A phenylalanine at the end of a helix, with an aspartate close by on each side, gives the binding site on the antitoxin HigA its character: oily surface mixed with negative charge. The target is this HTH-type transcriptional regulator from Cytophagales, and the binder is a 66-residue minibinder that meets it with two helices. Plausible as they may be, all structures and binding effects here are computed predictions, not measurements.

Target sequence: MIKVIHNDALYQIYLSRIDELFDAEKGSPEGDELELLLTLVRLYEQENFSFPSLDPIEAIKNRMSDLNLKNKDLEPIMGDAGNISKILNGKRSLTVDMIRGLSEKLGLPLEVLVGKLPKELA

Starting binder: SPLTPEQRLQYNIQLERTHILFKMAKRAAKEYKENDPGNKDEIALKELFARYYDKEMAEITAILAQ

Co-folded model of the target and the binder:
């Protein structure tokens, strides 16, 4: 019997079942079970987890300050000053190549820089 | 020092969650390749997510093996 998740042990069991059913067809019995399990997992995660919003731009600015770097020092990674300014003001997104270069240059983990990394299942 | 049962449960939870997230990233990359193959930035981003999750799974697996 599928029921509301009350503890981490049941949560783990339901995650394992979701993984098994991942490719279930929409509308099949297995697909309906998957949708129900995802709903129950979402409710549990909302009550018991905090997924902190890490701002990659703030992390970049903080590391630049720590390392005494200026925008010009990022030009080999991010292009001209206009592009750097737009990215640092949130007006343009980081590319994959920029994320890799910034991770190396600033010593920041990739997960910090990818900001959009999904941390919630639903 | 061996993991406590509670620590082992938490790592197993993280491992399974990360595996599901990995599969979602792989699916998203595949869907972009099929439906919008010219969108190389989105494809590369989804593949980057998948590589990050794969690395995280390997780290957790190593912890659980101790």
């Amino acid at each position: 019997m599928i029921k509301v998740i009350h503890n981490d042990a049941l949560y783990q069991i339901y995650l394992s079942r979701i993984d098994e059913l991942f490719d279930a067809e929409k509308g099949s019995p297995e697909g309906d079970e998957l949708e129900l399990l995802l709903t129950l997992v979402r409710l549990y995660e909302q009550e018991n987890f905090s997924f902190p919003s890490l701002d990659p731009i703030e992390a970049i600015k903080n590391r630049m300050s720590d390392l005494n770097l200026k925008n010009k020092d990022l030009e080999p990674i991010m292009g001209d000053a206009g592009n750097i300014s737009k990215i640092l003001n949130g007006k343009r997104s980081l590319t994959v190549d920029m994320i890799r270069g910034l991770s190396e240059k600033l010593g920041l983990p990739l997960e910090v820089l990818v900001g959009k990394l999904p941390k919630e299942l639903a | 020092s061996p993991l406590t049962p509670e620590q082992r449960l938490q790592y197993n939870i993280q491992l399974e969650r990360t595996h599901i997230l990995f599969k979602m990233a792989k699916r998203a990359a595949k869907e972009y390749k099929e439906n919008d193959p010219g969108n190389k930035d989105e494809i590369a981003l989804k593949e980057l997510f998948a590589r990050y999750y794969d690395k995280e799974m390997a780290e957790i697996t190593a912890i659980l093996a101790q």

Binder helix 1 runs along the target from D8 past F22 to D23, while helix 2 lies near target V96, R100 and P118. All mutations are in the binder. Each mutant is built from and compared with the baseline, the best design so far.

## Mutant 1: K23N, L48W, R51Y

With K23N, L48W and R51Y, the design ranks far worse than the start, which remains the baseline. Binder K23 originally forms a salt bridge with target D19, and L48 rests against target V96 and V114. The mutant cannot be placed reliably, but losing a charge pair while adding bulky rings to helix 2 may spoil the fit.

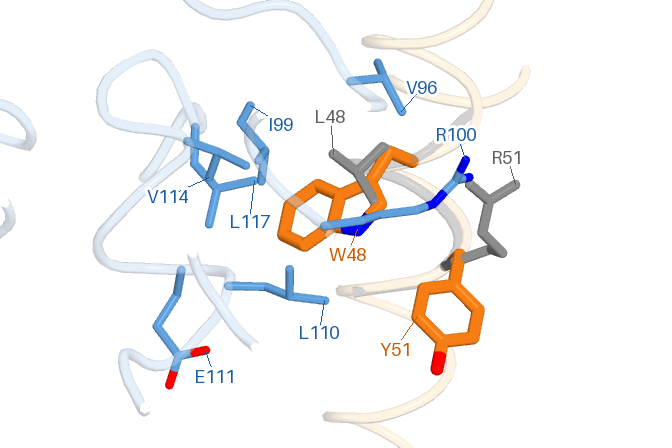
L48W and R51Y overlaid on the baseline pose near target V96, R100 and V114, with old side chains gray, new ones orange and target residues blue. Here and below, any dashes link polar atoms that lie close in one sampled model; the description keeps to bonds found in a majority of the models.

## Mutant 2: L9M, R17A, R27W

The combination L9M, R17A and R27W is predicted to bind much more weakly. In the baseline, binder R17 pairs with target E45 and hydrogen-bonds to Y11, while binder R27 pairs with target D23. Neither replacement can form a salt bridge, although without a dependable structure the cause stays open.

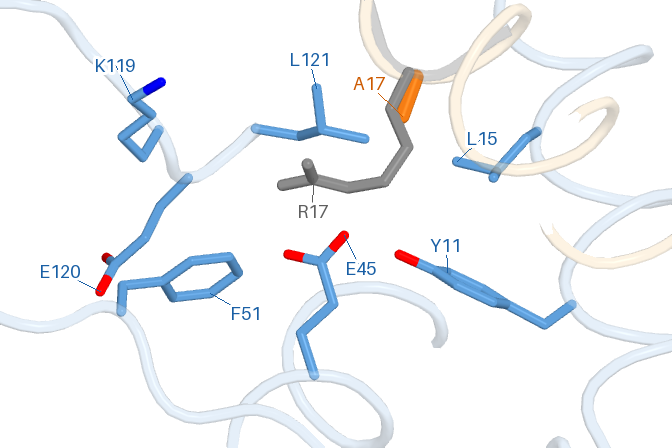
R17A overlaid on the baseline pose near target Y11, L15 and E45.

## Mutant 3: E16I, R51E

E16I and R51E together rank better and give a new baseline. Binder E16 sits near the like charge of target D19, whereas isoleucine is neutral and keeps the packing against target L15 and S16. On helix 2, R51 faces another positive residue, target R100, and glutamate turns that encounter into a salt bridge. Nearby, binder L48 gains contact with target R100 and L110. Relief of repulsion probably helps, though the two contributions cannot be separated.

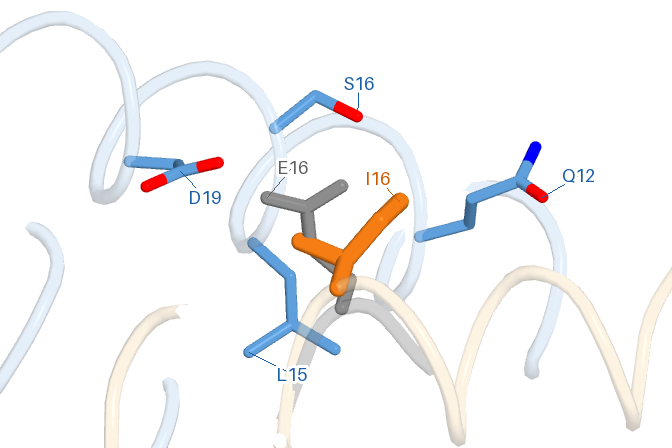
E16I beside target L15, S16 and D19.

## Mutant 4: Q10Y, M24F, Y53L

Adding Q10Y, M24F and Y53L makes the design rank worse. Tyrosine loses the hydrogen bond from binder Q10 to target D8. F24 still meets target F22 but leaves L121, and L53 gives up a marginal contact with target P118. Any of these losses could contribute.

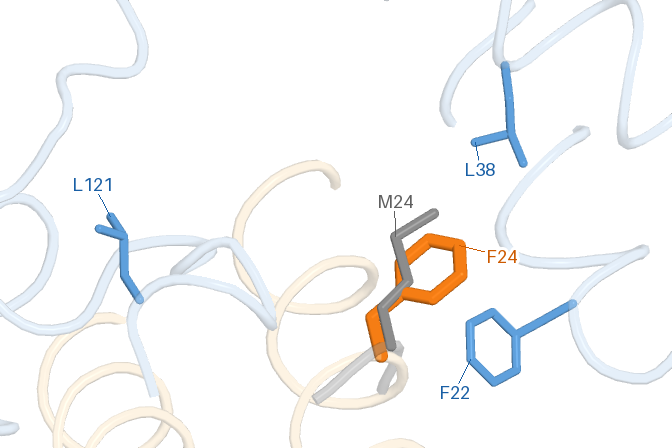
M24F with target F22, L38 and L121.

## Mutant 5: L9K, Q10Y, I13K

A mutant carrying L9K, Q10Y and I13K ranks far worse. Binder K13 gains a salt bridge to target D8, but position 10 again loses its hydrogen bond, and K9 only grazes target Q12. One new charge pair apparently cannot repay the packing and hydrogen bonding lost around it.

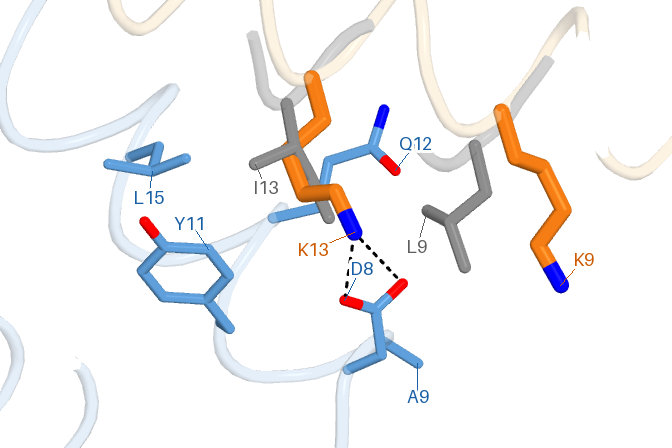
I13K and L9K near target D8, Y11 and Q12.

## Mutant 6: L9H, R17V

With L9H and R17V, the binder is predicted to bind far more weakly. No trustworthy complex emerges. Valine is short and uncharged, so it cannot reproduce the link from binder R17 to target E45. Both mutants that replace R17 fare badly, but both also alter L9, so the arginine's importance is an inference.

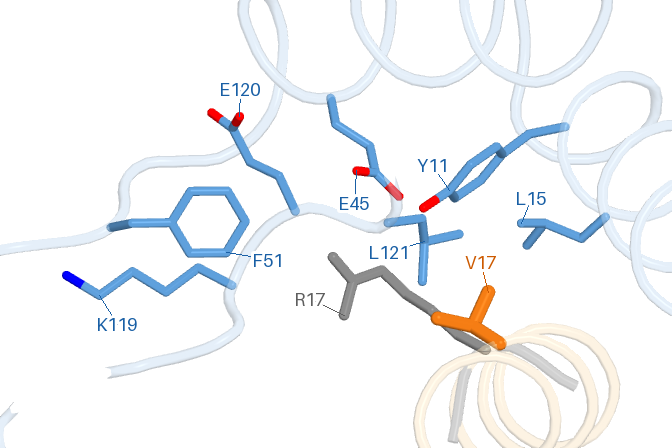
R17V superimposed on the baseline pose beside target Y11, L15 and E45.

## Mutant 7: R27P, F49Y, E51Q

R27P, F49Y and E51Q rank far worse as a set. The binding geometry is uncertain, and each mutation has a possible cost. Proline tends to break helices, tyrosine brings a hydroxyl to the nonpolar patch of target L110, V114 and P118, and glutamine removes the charge that pairs with target R100.

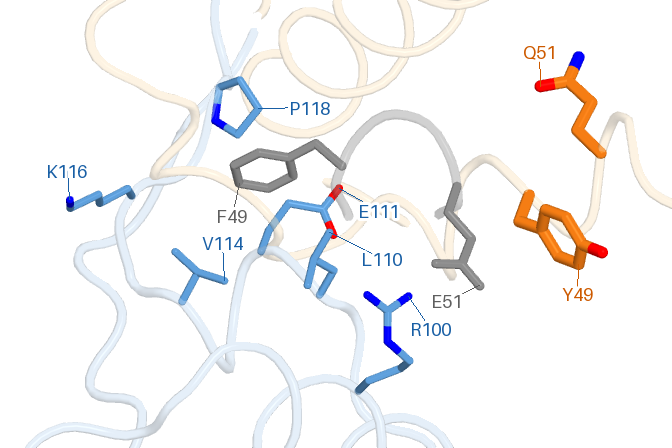
F49Y and E51Q overlaid on the baseline pose near target R100, V114 and P118.

## Mutant 8: E42V, L48F, Y52N

After E42V, L48F and Y52N, predicted binding is much weaker. Binder E42 has no lasting target partner in the baseline, but L48 nestles among target V96, I99, R100 and L110, and Y52 covers target P109 through E111. Phenylalanine may crowd the first spot and asparagine underfill the second, though the modelled complex is too uncertain to confirm either.

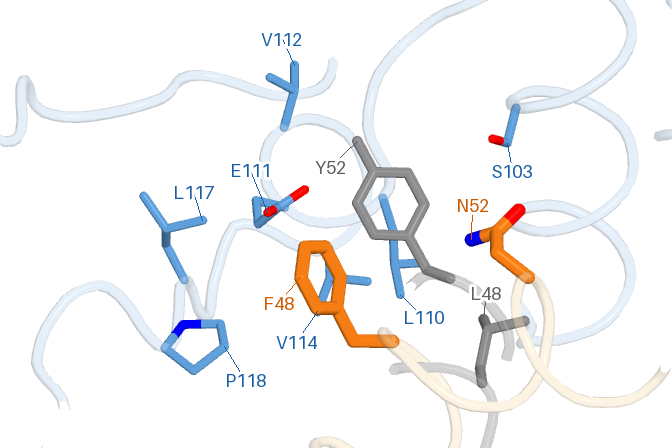
L48F and Y52N laid onto the baseline pose near target L110, E111 and V114.

## Mutant 9: I13L, R27A, Y53T

The design with I13L, R27A and Y53T ranks far worse. Leucine changes the shape presented to target D8, Y11 and Q12, alanine cannot pair with target D23, and threonine replaces a ring that only brushes target P118. With no reliable placement, the contacts do not single out a cause.

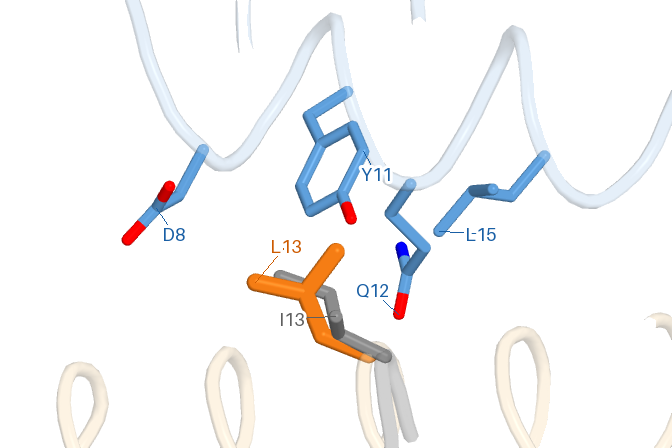
I13L overlaid on the baseline pose beside target D8, Y11 and Q12.

## Mutant 10: Q10A, I20R, L45Y

Q10A, I20R and L45Y yield a binder predicted to bind much more weakly. Binder I20 normally lies against a largely hydrophobic patch that includes target L15, I18, F22 and L121. Burying arginine there is probably costly, but the pose is unresolved, and the smaller residue at 10 or larger one at 45 may also matter.

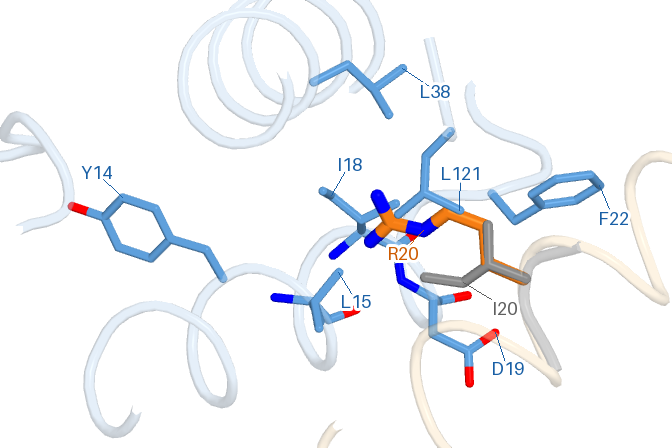
I20R superimposed on the baseline pose among target L15, I18, F22 and L121.

## Mutant 11: E6D, R27A

E6D with R27A ranks about the same, so the baseline stays. Position 6 no longer approaches the like charge of target D8, while A27 loses the salt bridge to target D23 and the hydrogen bond to the backbone of F22. Either those bonds are dispensable or reduced repulsion offsets their loss. This suggests that R27A alone does not explain mutant 9.

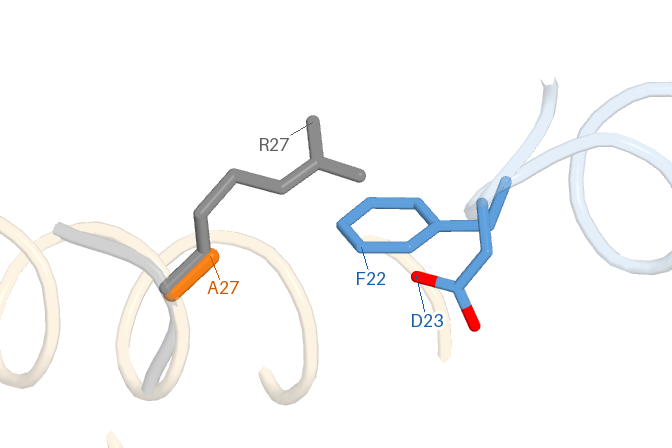
R27A beside target F22 and D23.

## Mutant 12: H19K, M24F, K46L

With H19K, M24F and K46L, the design is predicted to bind more tightly, and all three join the baseline. K19 makes a salt bridge to target D19 where histidine offers a hydrogen bond. F24 lies against target F22 and L38, and L46 reaches target P118, whereas lysine has no stable contact.

Better charge pairing and added hydrophobic contact seem to outweigh the hydrogen bonds that binder R17 loses. M24F also appears in mutant 4, without the L38 contact: a group's result is no verdict on each member.

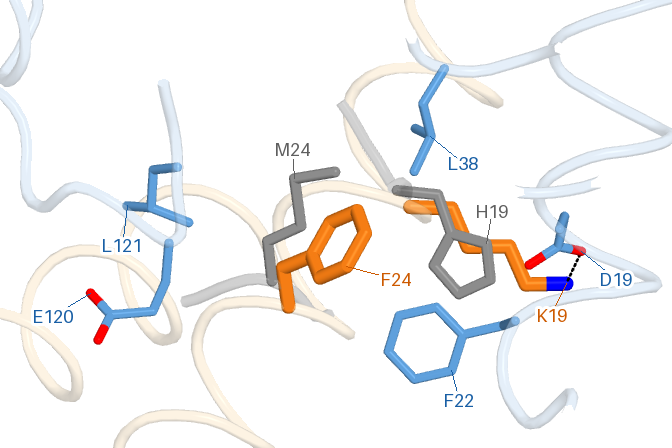
M24F and H19K with target D19, F22 and L38.

## Mutant 13: D41I, L48D

The pair D41I and L48D ranks worse. Binder D41 has only a glancing contact to lose, making position 48 the likelier cause. Aspartate gives up most of leucine's packing against target V96, I99, R100 and L110, and forms no salt bridge with R100 in return.

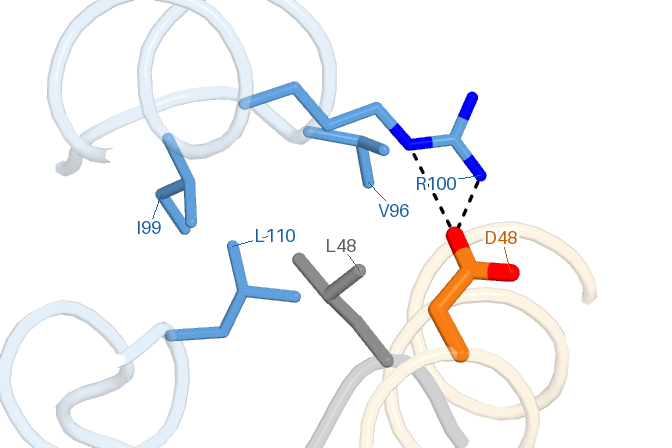
L48D among target V96, I99, R100 and L110.

## Mutant 14: A25M, R27V, A44W

Introducing A25M, R27V and A44W gives a far worse ranking. M25 adds packing against target P118 and L121, but W44 loses alanine's contact with target V96. V27 still touches target F22, without arginine's polar bonds. Since the mutant with E6D and R27A holds level, valine's low helix propensity or tryptophan's bulk may matter more than those bonds.

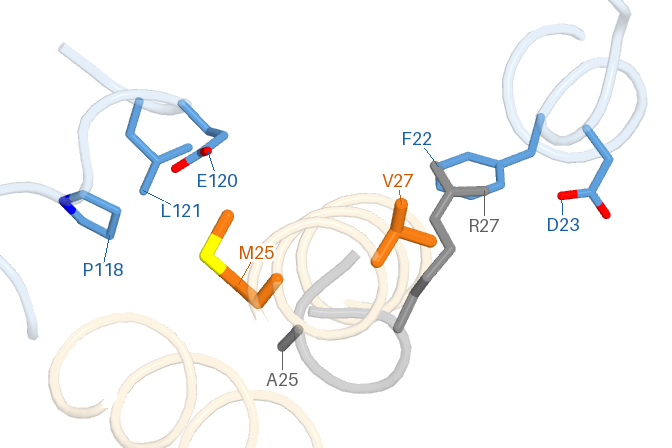
R27V and A25M near target F22, D23, P118 and L121.

## Mutant 15: L9D, R27V

The L9D and R27V mutant is predicted to bind more weakly. V27 again gives up the salt bridge to target D23. Position 9 touches the target only lightly before and after, but aspartate adds negative charge in the region of target D8. Both replacements may also destabilize helix 1.

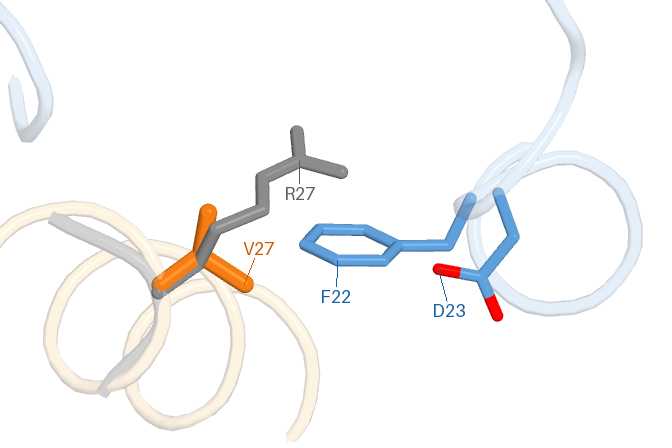
R27V beside target F22 and D23.

## Mutant 16: L45I, F49M

Combining L45I and F49M ranks worse. I45 loses target P118, while M49 keeps only V114 and P118 from the broad target surface that phenylalanine covers. Both replacements are hydrophobic, so shape and reach appear to count as well.

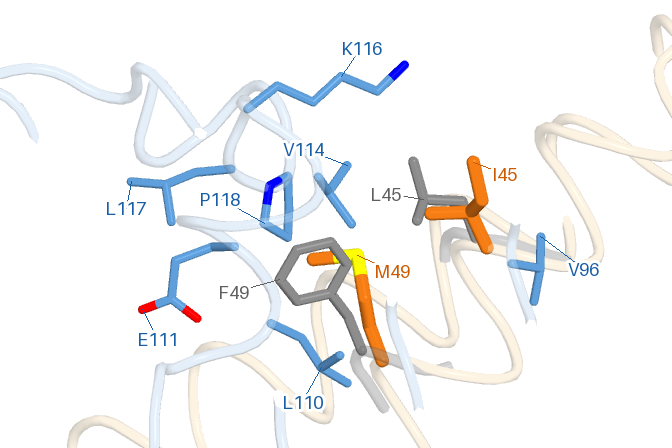
F49M and L45I near target V96, L110, V114 and P118.

## The final design

The best design is mutant 12, which carries E16I, H19K, M24F, K46L and R51E. It ranks far better than the start, and its interface is predicted with confidence.

Final binder: SPLTPEQRLQYNIQLIRTKILFKFAKRAAKEYKENDPGNKDEIALLELFAEYYDKEMAEITAILAQ

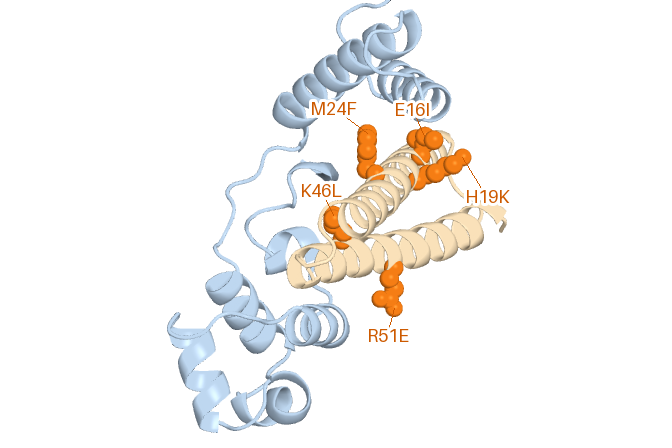
The whole final complex, with the target pale blue, the binder pale orange and side chains that differ from the start as orange spheres.

The predictions favor well-fitted hydrophobic side chains bordered by complementary charges. On binder helix 1, that means aliphatic I13, I16 and I20 along the target helix, and aromatic F24 against target F22 and L38. Around them, binder Q10 hydrogen-bonds to target D8, R17 pairs with target E45, and K19 and K23 pair with target D19. On helix 2, leucines at 45, 46 and 48 and aromatic rings at 49 and 52 cover the surface around target V96, L110 and P118, while binder E51 answers target R100.

Because every mutant combines mutations, these preferences are inferred. The predictions argue against charges at binder positions 13, 20 and 48, like charges facing target D19 or R100, and removal of binder R17. They also disfavor large rings at 44, 45 and 48, smaller side chains at 49 and 52, and poor helix formers at 27.